Interviewer: The target is a bacterial nucleotidyltransferase family protein: MNPDFIKILEILTNHNVKFFVTGGVSAVIQGAPITTFDLDIVHERSEKNLYNLFDALREIGAFYRTRTDIKIFPELSALGGAGHHLLMTKFGPLNVLGSIGNRREFKDFDSETEPIQLEAYSIKVHTLRSLIQVKEEIGAEKDKAVLPILRRTLEESKK

The starting binder is a nanobody, numbered sequentially along its chain: QWQLVESGGGLVQAGGSLRLSCTASGFTFSSYMFGWYRQTAGNEREWVAFITNGGLTIYADSVKGRFTISRDNAKNTVYLQMNSLKPEDTAVYYCAAKDDGADDSEAYWGQGTPVTVSS

Backbone model:
Amino acid sequence: MNPDFIKILEILTNHNVKFFVTGGVSAVIQGAPITTFDLDIVHERSEKNLYNLFDALREIGAFYRTRTDIKIFPELSALGGAGHHLLMTKFGPLNVLGSIGNRREFKDFDSETEPIQLEAYSIKVHTLRSLIQVKEEIGAEKDKAVLPILRRTLEESKK
Amino acid sequence: QWQLVESGGGLVQAGGSLRLSCTASGFTFSSYMFGWYRQTAGNEREWVAFITNGGLTIYADSVKGRFTISRDNAKNTVYLQMNSLKPEDTAVYYCAAKDDGADDSEAYWGQGTPVTVSS
Repeated sequence: MNPDFIKILEILTNHNVKFFVTGGVSAVIQGAPITTFDLDIVHERSEKNLYNLFDALREIGAFYRTRTDIKIFPELSALGGAGHHLLMTKFGPLNVLGSIGNRREFKDFDSETEPIQLEAYSIKVHTLRSLIQVKEEIGAEKDKAVLPILRRTLEESKK
Repeated sequence: QWQLVESGGGLVQAGGSLRLSCTASGFTFSSYMFGWYRQTAGNEREWVAFITNGGLTIYADSVKGRFTISRDNAKNTVYLQMNSLKPEDTAVYYCAAKDDGADDSEAYWGQGTPVTVSS
């Protein structure tokens, strides 16, 4: 896993942000032999957590990486919605997701995430089984190449 | 079909400079963000610098002030100007491209160009 993503996870944890890791990094943590470009998290959307997240994002210098010639920091109210925030940080690209799949949010994944020890931190990680299921439900063309790798990784982890 | 080709790597003494180039073909260059990554043997790739399709830049702390990423949309080329090189900058440098329109887009990688900084 890219060591700069560990820095993001450390800062989020030190700010007491409730979140879980999904996407490619969640798969790498669980043994998938893939290269990742960005870090994907799903955040809890309670008011207290939004303030904690806002402060953490400020510390890592987050801004929207969309088409703009100025840096735009995510607003607190926007972080409260189900939307996806495609950000750039001083530790690389970070996607902050209010929901994934069929509008499922942080609270809907209690049985589909598990704590994994990364260095000194316990991080909630989207289980490989659930990640595969979500990607299959979406059916995105981009996932066709990665799904066989994820399925093989899941099968080998059962042994 | 797209392709990313890195060039400009080589051997340089500490304190020296190199300019890496990454030429893209087969897709609409201006709609993509680009990044430079580097990798040493036995380690994972680490990001070095990013440039958005709008031209905003950000750098890893280890290279800030020494490295400059830029893009030339007319030449379909991204550059990494590396100044004040240190032995710890020795790595294979990779160019990466991603369509910044959605979080589900696929990232594309070049073959890499080796850089060696001697003391």

Every complex here is a computed model, and every binding outcome is a prediction rather than a measurement. What does Leu56Phe do in the binder's CDR2?

Designer: Leu56 rests against the target's Phe63 and its loop from Thr68 to Lys71. With the swap, predicted binding is stronger, and this design becomes the running best. Phe56 touches Phe63, Ile70 and Lys71, a narrower patch that an aromatic ring may fit better.

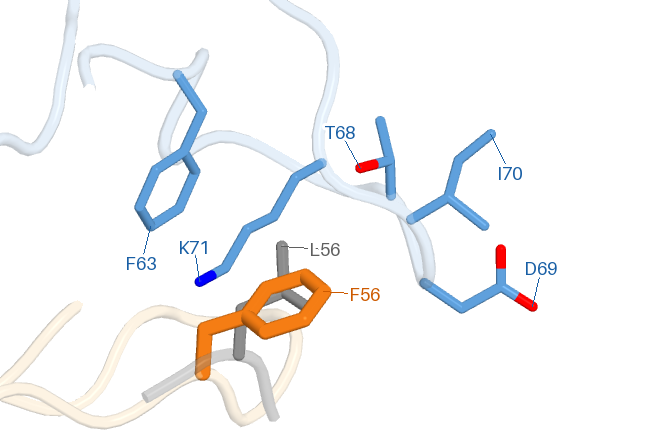
Leu56Phe, with the old side chain gray, the new one orange, and target residues including Phe63, Ile70 and Lys71 blue. The close-ups each come from a single predicted structure, whose polar contacts are dashed; the text follows the consensus of the predictions, so the two can differ.

Interviewer: What about Ser105Phe in CDR3?

Designer: Ser105 only grazes the target's Lys135, Lys142, Asp143 and Val146. Predicted binding is essentially unchanged, so serine stays. The ring lies against target Gly23, Gly24, Ile34, Lys135 and Val146, but the added contact brings no clear benefit.

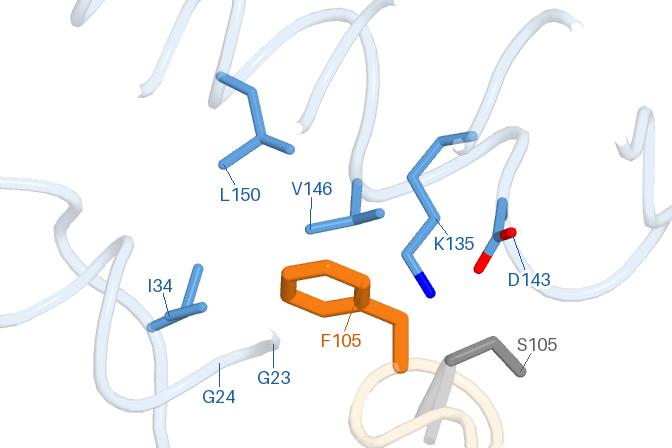
Ser105Phe with target Gly23, Gly24, Ile34, Lys135 and Val146.

Interviewer: And Met33Glu in CDR1?

Designer: Met33 contacts the target's Phe37 and Arg65. Predicted binding weakens, and methionine stays. Glu33 forms a salt bridge with Arg65 but loses Phe37, suggesting that nonpolar contact is worth more here than a charge pair.

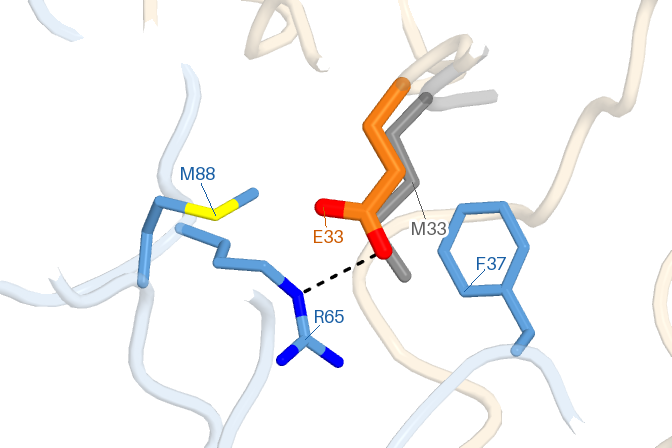
Met33Glu with target Phe37, Arg65 and Met88.

Interviewer: How does Phe56Glu fare?

Designer: Phe56 sits against target Phe63, Ile70 and Lys71. This design has weaker predicted binding and is set aside. Glu56 keeps Phe63 and makes a salt bridge with Lys71, but leaves Ile70. The bridge probably cannot replace the ring's broad nonpolar surface.

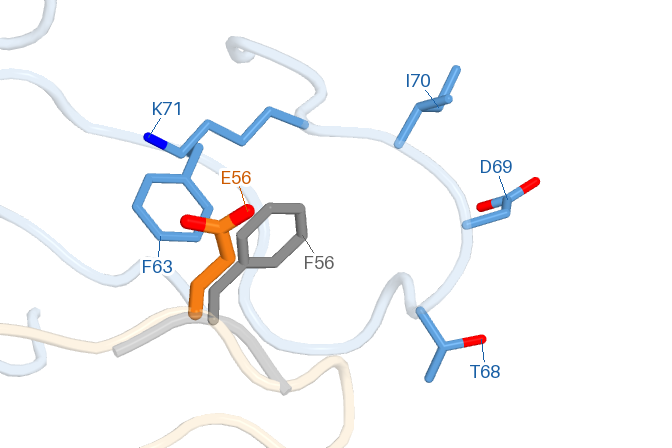
Phe56Glu with target Phe63, Ile70 and Lys71.

Interviewer: What happens with Thr52Ser, Asn53Ser and Asp103Pro together?

Designer: In CDR2, Thr52 touches target Arg65, while Asn53 brushes Arg65 and Thr66. In CDR3, Asp103 lies near the target's Asp143, also negative. Predicted binding is stronger, and all three swaps enter the running best.

Ser52 hydrogen-bonds to Arg65's backbone, as does the backbone of the binder's Gly54, while Ser53 stays peripheral. Pro103 settles on target His84, Leu86, Asn95 and Leu97. Relieved repulsion, new packing and hydrogen bonding could each help, so no single swap gets the credit.

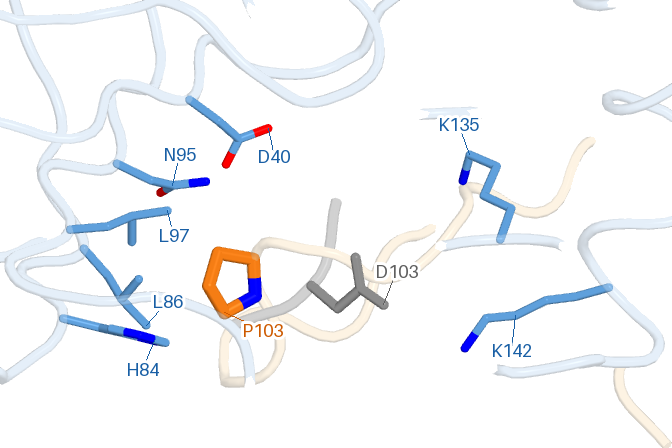
Asp103Pro with target His84, Leu86, Asn95 and Leu97.

Interviewer: And the combination of Phe34His, Ser52Thr and Ser105Gly?

Designer: Phe34, in CDR1, hardly reaches target Phe37, Ser52 bonds to target Arg65's backbone, and Ser105 skims target Lys142. Together the swaps weaken predicted binding, so none is kept. His34 and Thr52 preserve the old contacts, while Gly105 has no lasting partner and the binder's Phe56 loses Arg65. The contacts don't reveal which swap is responsible.

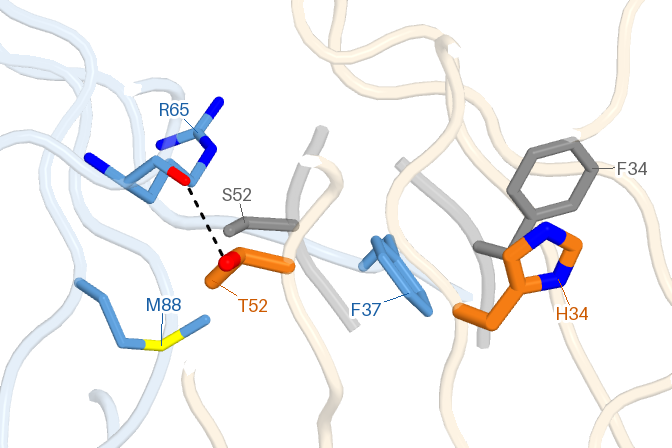
Ser52Thr and Phe34His with target Phe37, Arg65 and Met88.

Interviewer: What does Ser52Glu do?

Designer: Ser52 lies against target Arg65 and bonds to its backbone. Predicted binding is far weaker, so serine stays. The model gives no reliable placement, leaving the new contacts unknown. A long, charged side chain may simply not fit here.

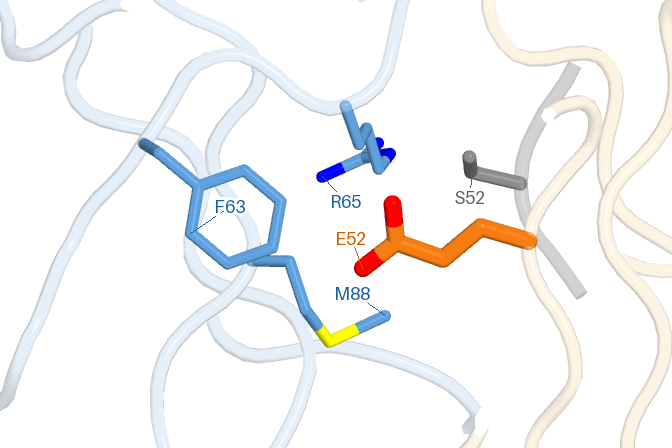
Ser52Glu with target Phe63, Arg65 and Met88.

Interviewer: And Ser52Asp?

Designer: It replaces the same serine at target Arg65. This too gives far weaker predicted binding and is dropped. Asp52 only grazes Arg65 and Thr66, and the binder's Gly54 and Phe56 both lose Arg65. Despite that arginine's positive charge, a carboxylate seems to disrupt the close fit against its backbone.

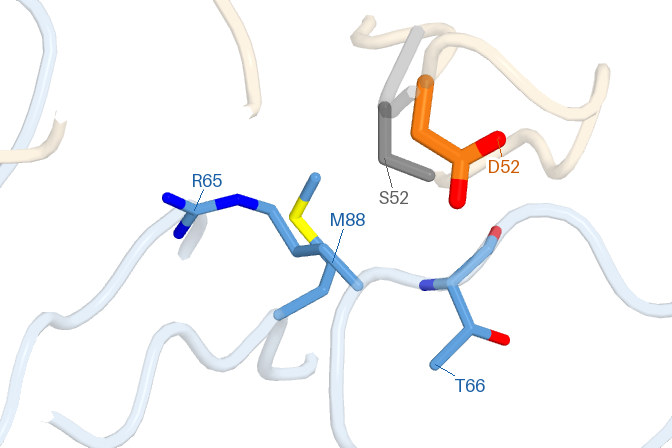
Ser52Asp with target Arg65, Thr66 and Met88.

Interviewer: What comes of Phe34Ile?

Designer: Phe34 has only marginal contact with target Phe37. Predicted binding stays about level, and the running best stands. Ile34 is just as marginal, which probably explains the indifference.

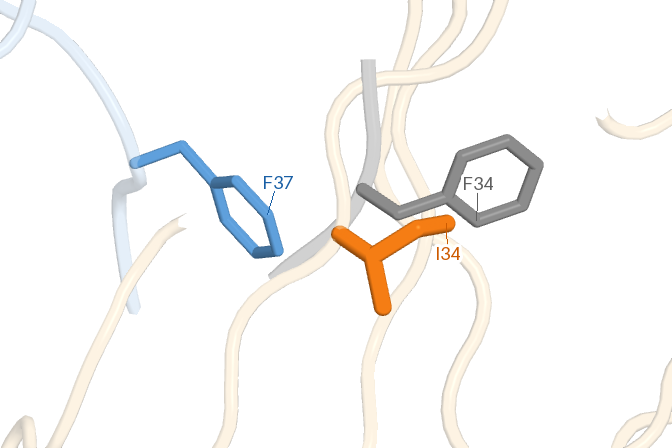
Phe34Ile with target Phe37.

Interviewer: How about Phe56Trp?

Designer: Phe56 now touches the target's Phe63, Arg65, Arg67 and Lys71. Predicted binding strengthens, making this the running best. Trp56 spans Phe63, Arg65, Asp69, Ile70 and Lys71 and hydrogen-bonds to Arg67's backbone, while the binder's Ile58 gains target Phe91. The larger ring system likely helps by covering more of the loop while offering a hydrogen-bond donor.

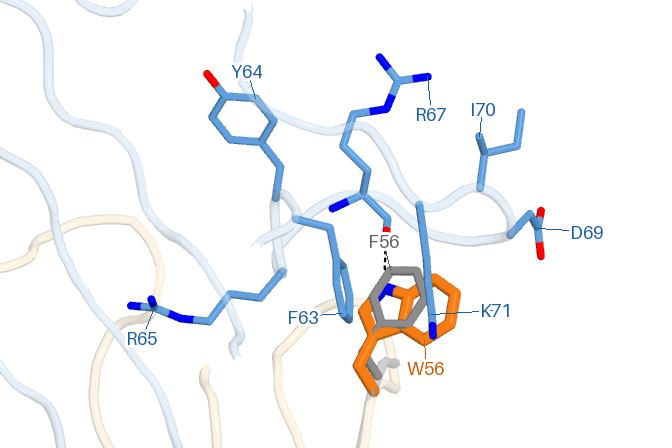
Phe56Trp with target Phe63, Arg65, Arg67, Asp69, Ile70 and Lys71.

Interviewer: And Trp56Arg?

Designer: Trp56 covers that target loop from Phe63 to Lys71. With arginine, predicted binding is far weaker, so tryptophan stays. Arg56 touches Phe63, Ile70 and Lys71 and bonds to the backbones of Arg67 and Ile70. Hydrogen bonds apparently cannot substitute for the aromatic surface, and a positive charge may sit poorly among the loop's basic residues.

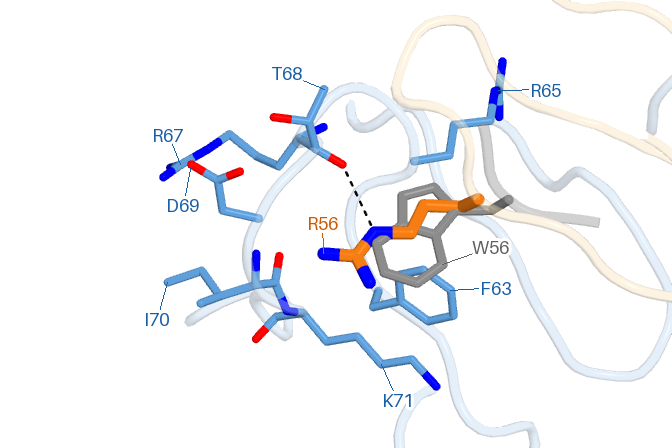
Trp56Arg with target Phe63, Arg67, Ile70 and Lys71.

Interviewer: What does Ala102Ile do in CDR3?

Designer: Ala102 makes no consistent contact with the target. Predicted binding comes out stronger, and the swap joins the running best. Ile102 reaches target Lys142, plausibly resting on the nonpolar stretch of its side chain.

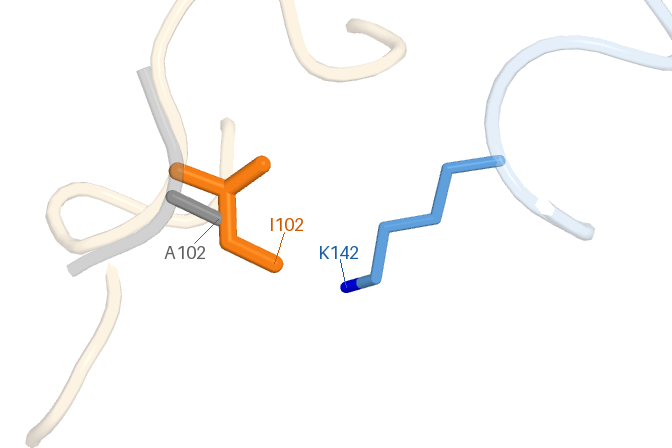
Ala102Ile with target Lys142.

Interviewer: What about Asp104His in the same loop?

Designer: Asp104 touches target Gly23, bonds to Gly24's backbone and forms a salt bridge with Lys135, though it lies near the negative Asp40. The result is weaker predicted binding, so aspartate stays. His104 contacts target Thr22, Asp40 and Ile100 and makes a backbone hydrogen bond with Lys135. Losing the salt bridge and the Gly24 bond probably outweighs those gains.

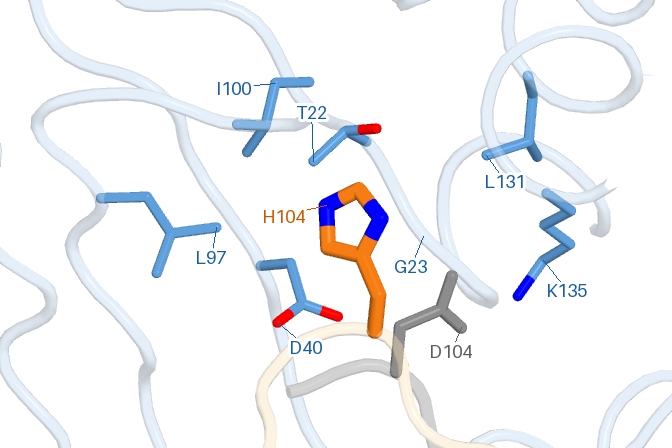
Asp104His with target Thr22, Gly23, Asp40, Ile100 and Lys135.

Interviewer: How does Gly54Glu fare in CDR2?

Designer: Gly54 bonds backbone to backbone with target Arg65. Predicted binding is weaker, and the swap is dropped. Glu54 reaches target Thr66, Arg67 and Thr68, but the backbone bond disappears, perhaps because a side chain changes how the loop sits.

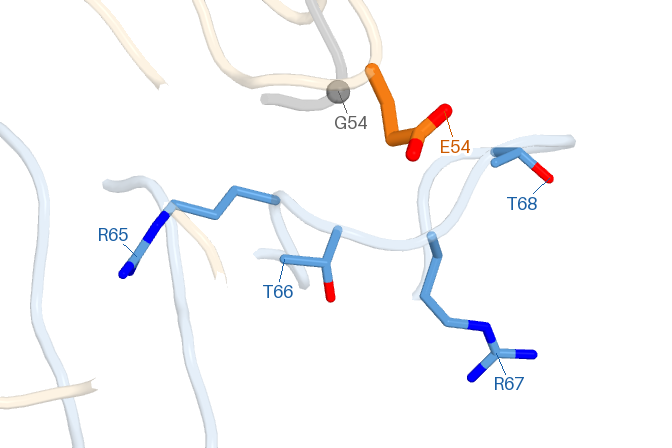
Gly54Glu with target Arg65, Thr66, Arg67 and Thr68.

Interviewer: And Gly54Phe?

Designer: It replaces the same glycine bonded to target Arg65. Predicted binding again weakens, and glycine stays. Phe54 also meets Thr66, Arg67 and Thr68 without the backbone bond, and the binder's Asp104 loses its bond to target Gly24. That such different side chains behave alike suggests this position needs glycine's small size or backbone freedom.

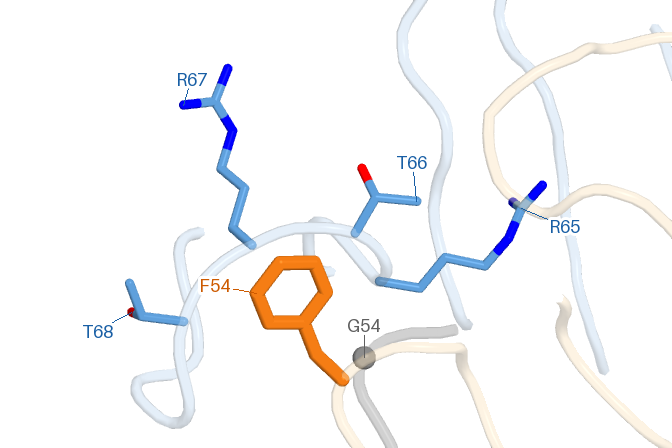
Gly54Phe with target Arg65, Thr66, Arg67 and Thr68.

Interviewer: Which design is best overall?

Designer: The one carrying Thr52Ser, Asn53Ser, Leu56Trp, Ala102Ile and Asp103Pro. Its predicted binding is far stronger than the starting binder's, and its interface is modelled with confidence.

Its sequence is: QWQLVESGGGLVQAGGSLRLSCTASGFTFSSYMFGWYRQTAGNEREWVAFISSGGWTIYADSVKGRFTISRDNAKNTVYLQMNSLKPEDTAVYYCAAKDDGIPDSEAYWGQGTPVTVSS

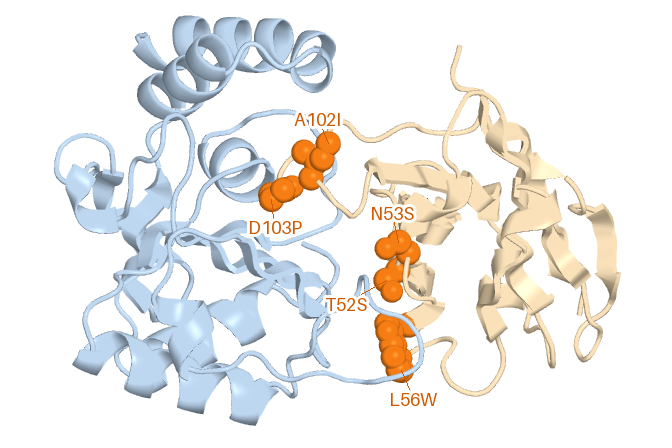
The whole final complex, with the target pale blue, the binder pale orange, and side chains that differ from the start as orange spheres.

Interviewer: What does this target want from a binder?

Designer: In CDR2, the predictions favor a large aromatic at 56, ideally tryptophan, across the target loop from Phe63 to Lys71. They also favor a small, uncharged residue such as serine at 52 and glycine at 54, both bonded to target Arg65's backbone.

In CDR3, they favor isoleucine at 102 against target Lys142 and aspartate at 104 paired with target Lys135. Proline at 103 covers the target's strand residues around Leu86, though its own contribution is never isolated.

The binder's Met33, Tyr37, Phe50, Ala96 and Ala107 surround target Phe37, while its Lys98 and Asp100 form salt bridges with target Asp38 and Arg65, respectively. Of these positions only 33 is varied, and there methionine is preferred to glutamate.

The predictions disfavor acidic residues at 52, glutamate or arginine at 56, bulky side chains at 54 and histidine at 104. On this surface, a new salt bridge or extra contact tends not to pay when it costs existing nonpolar packing or a backbone hydrogen bond.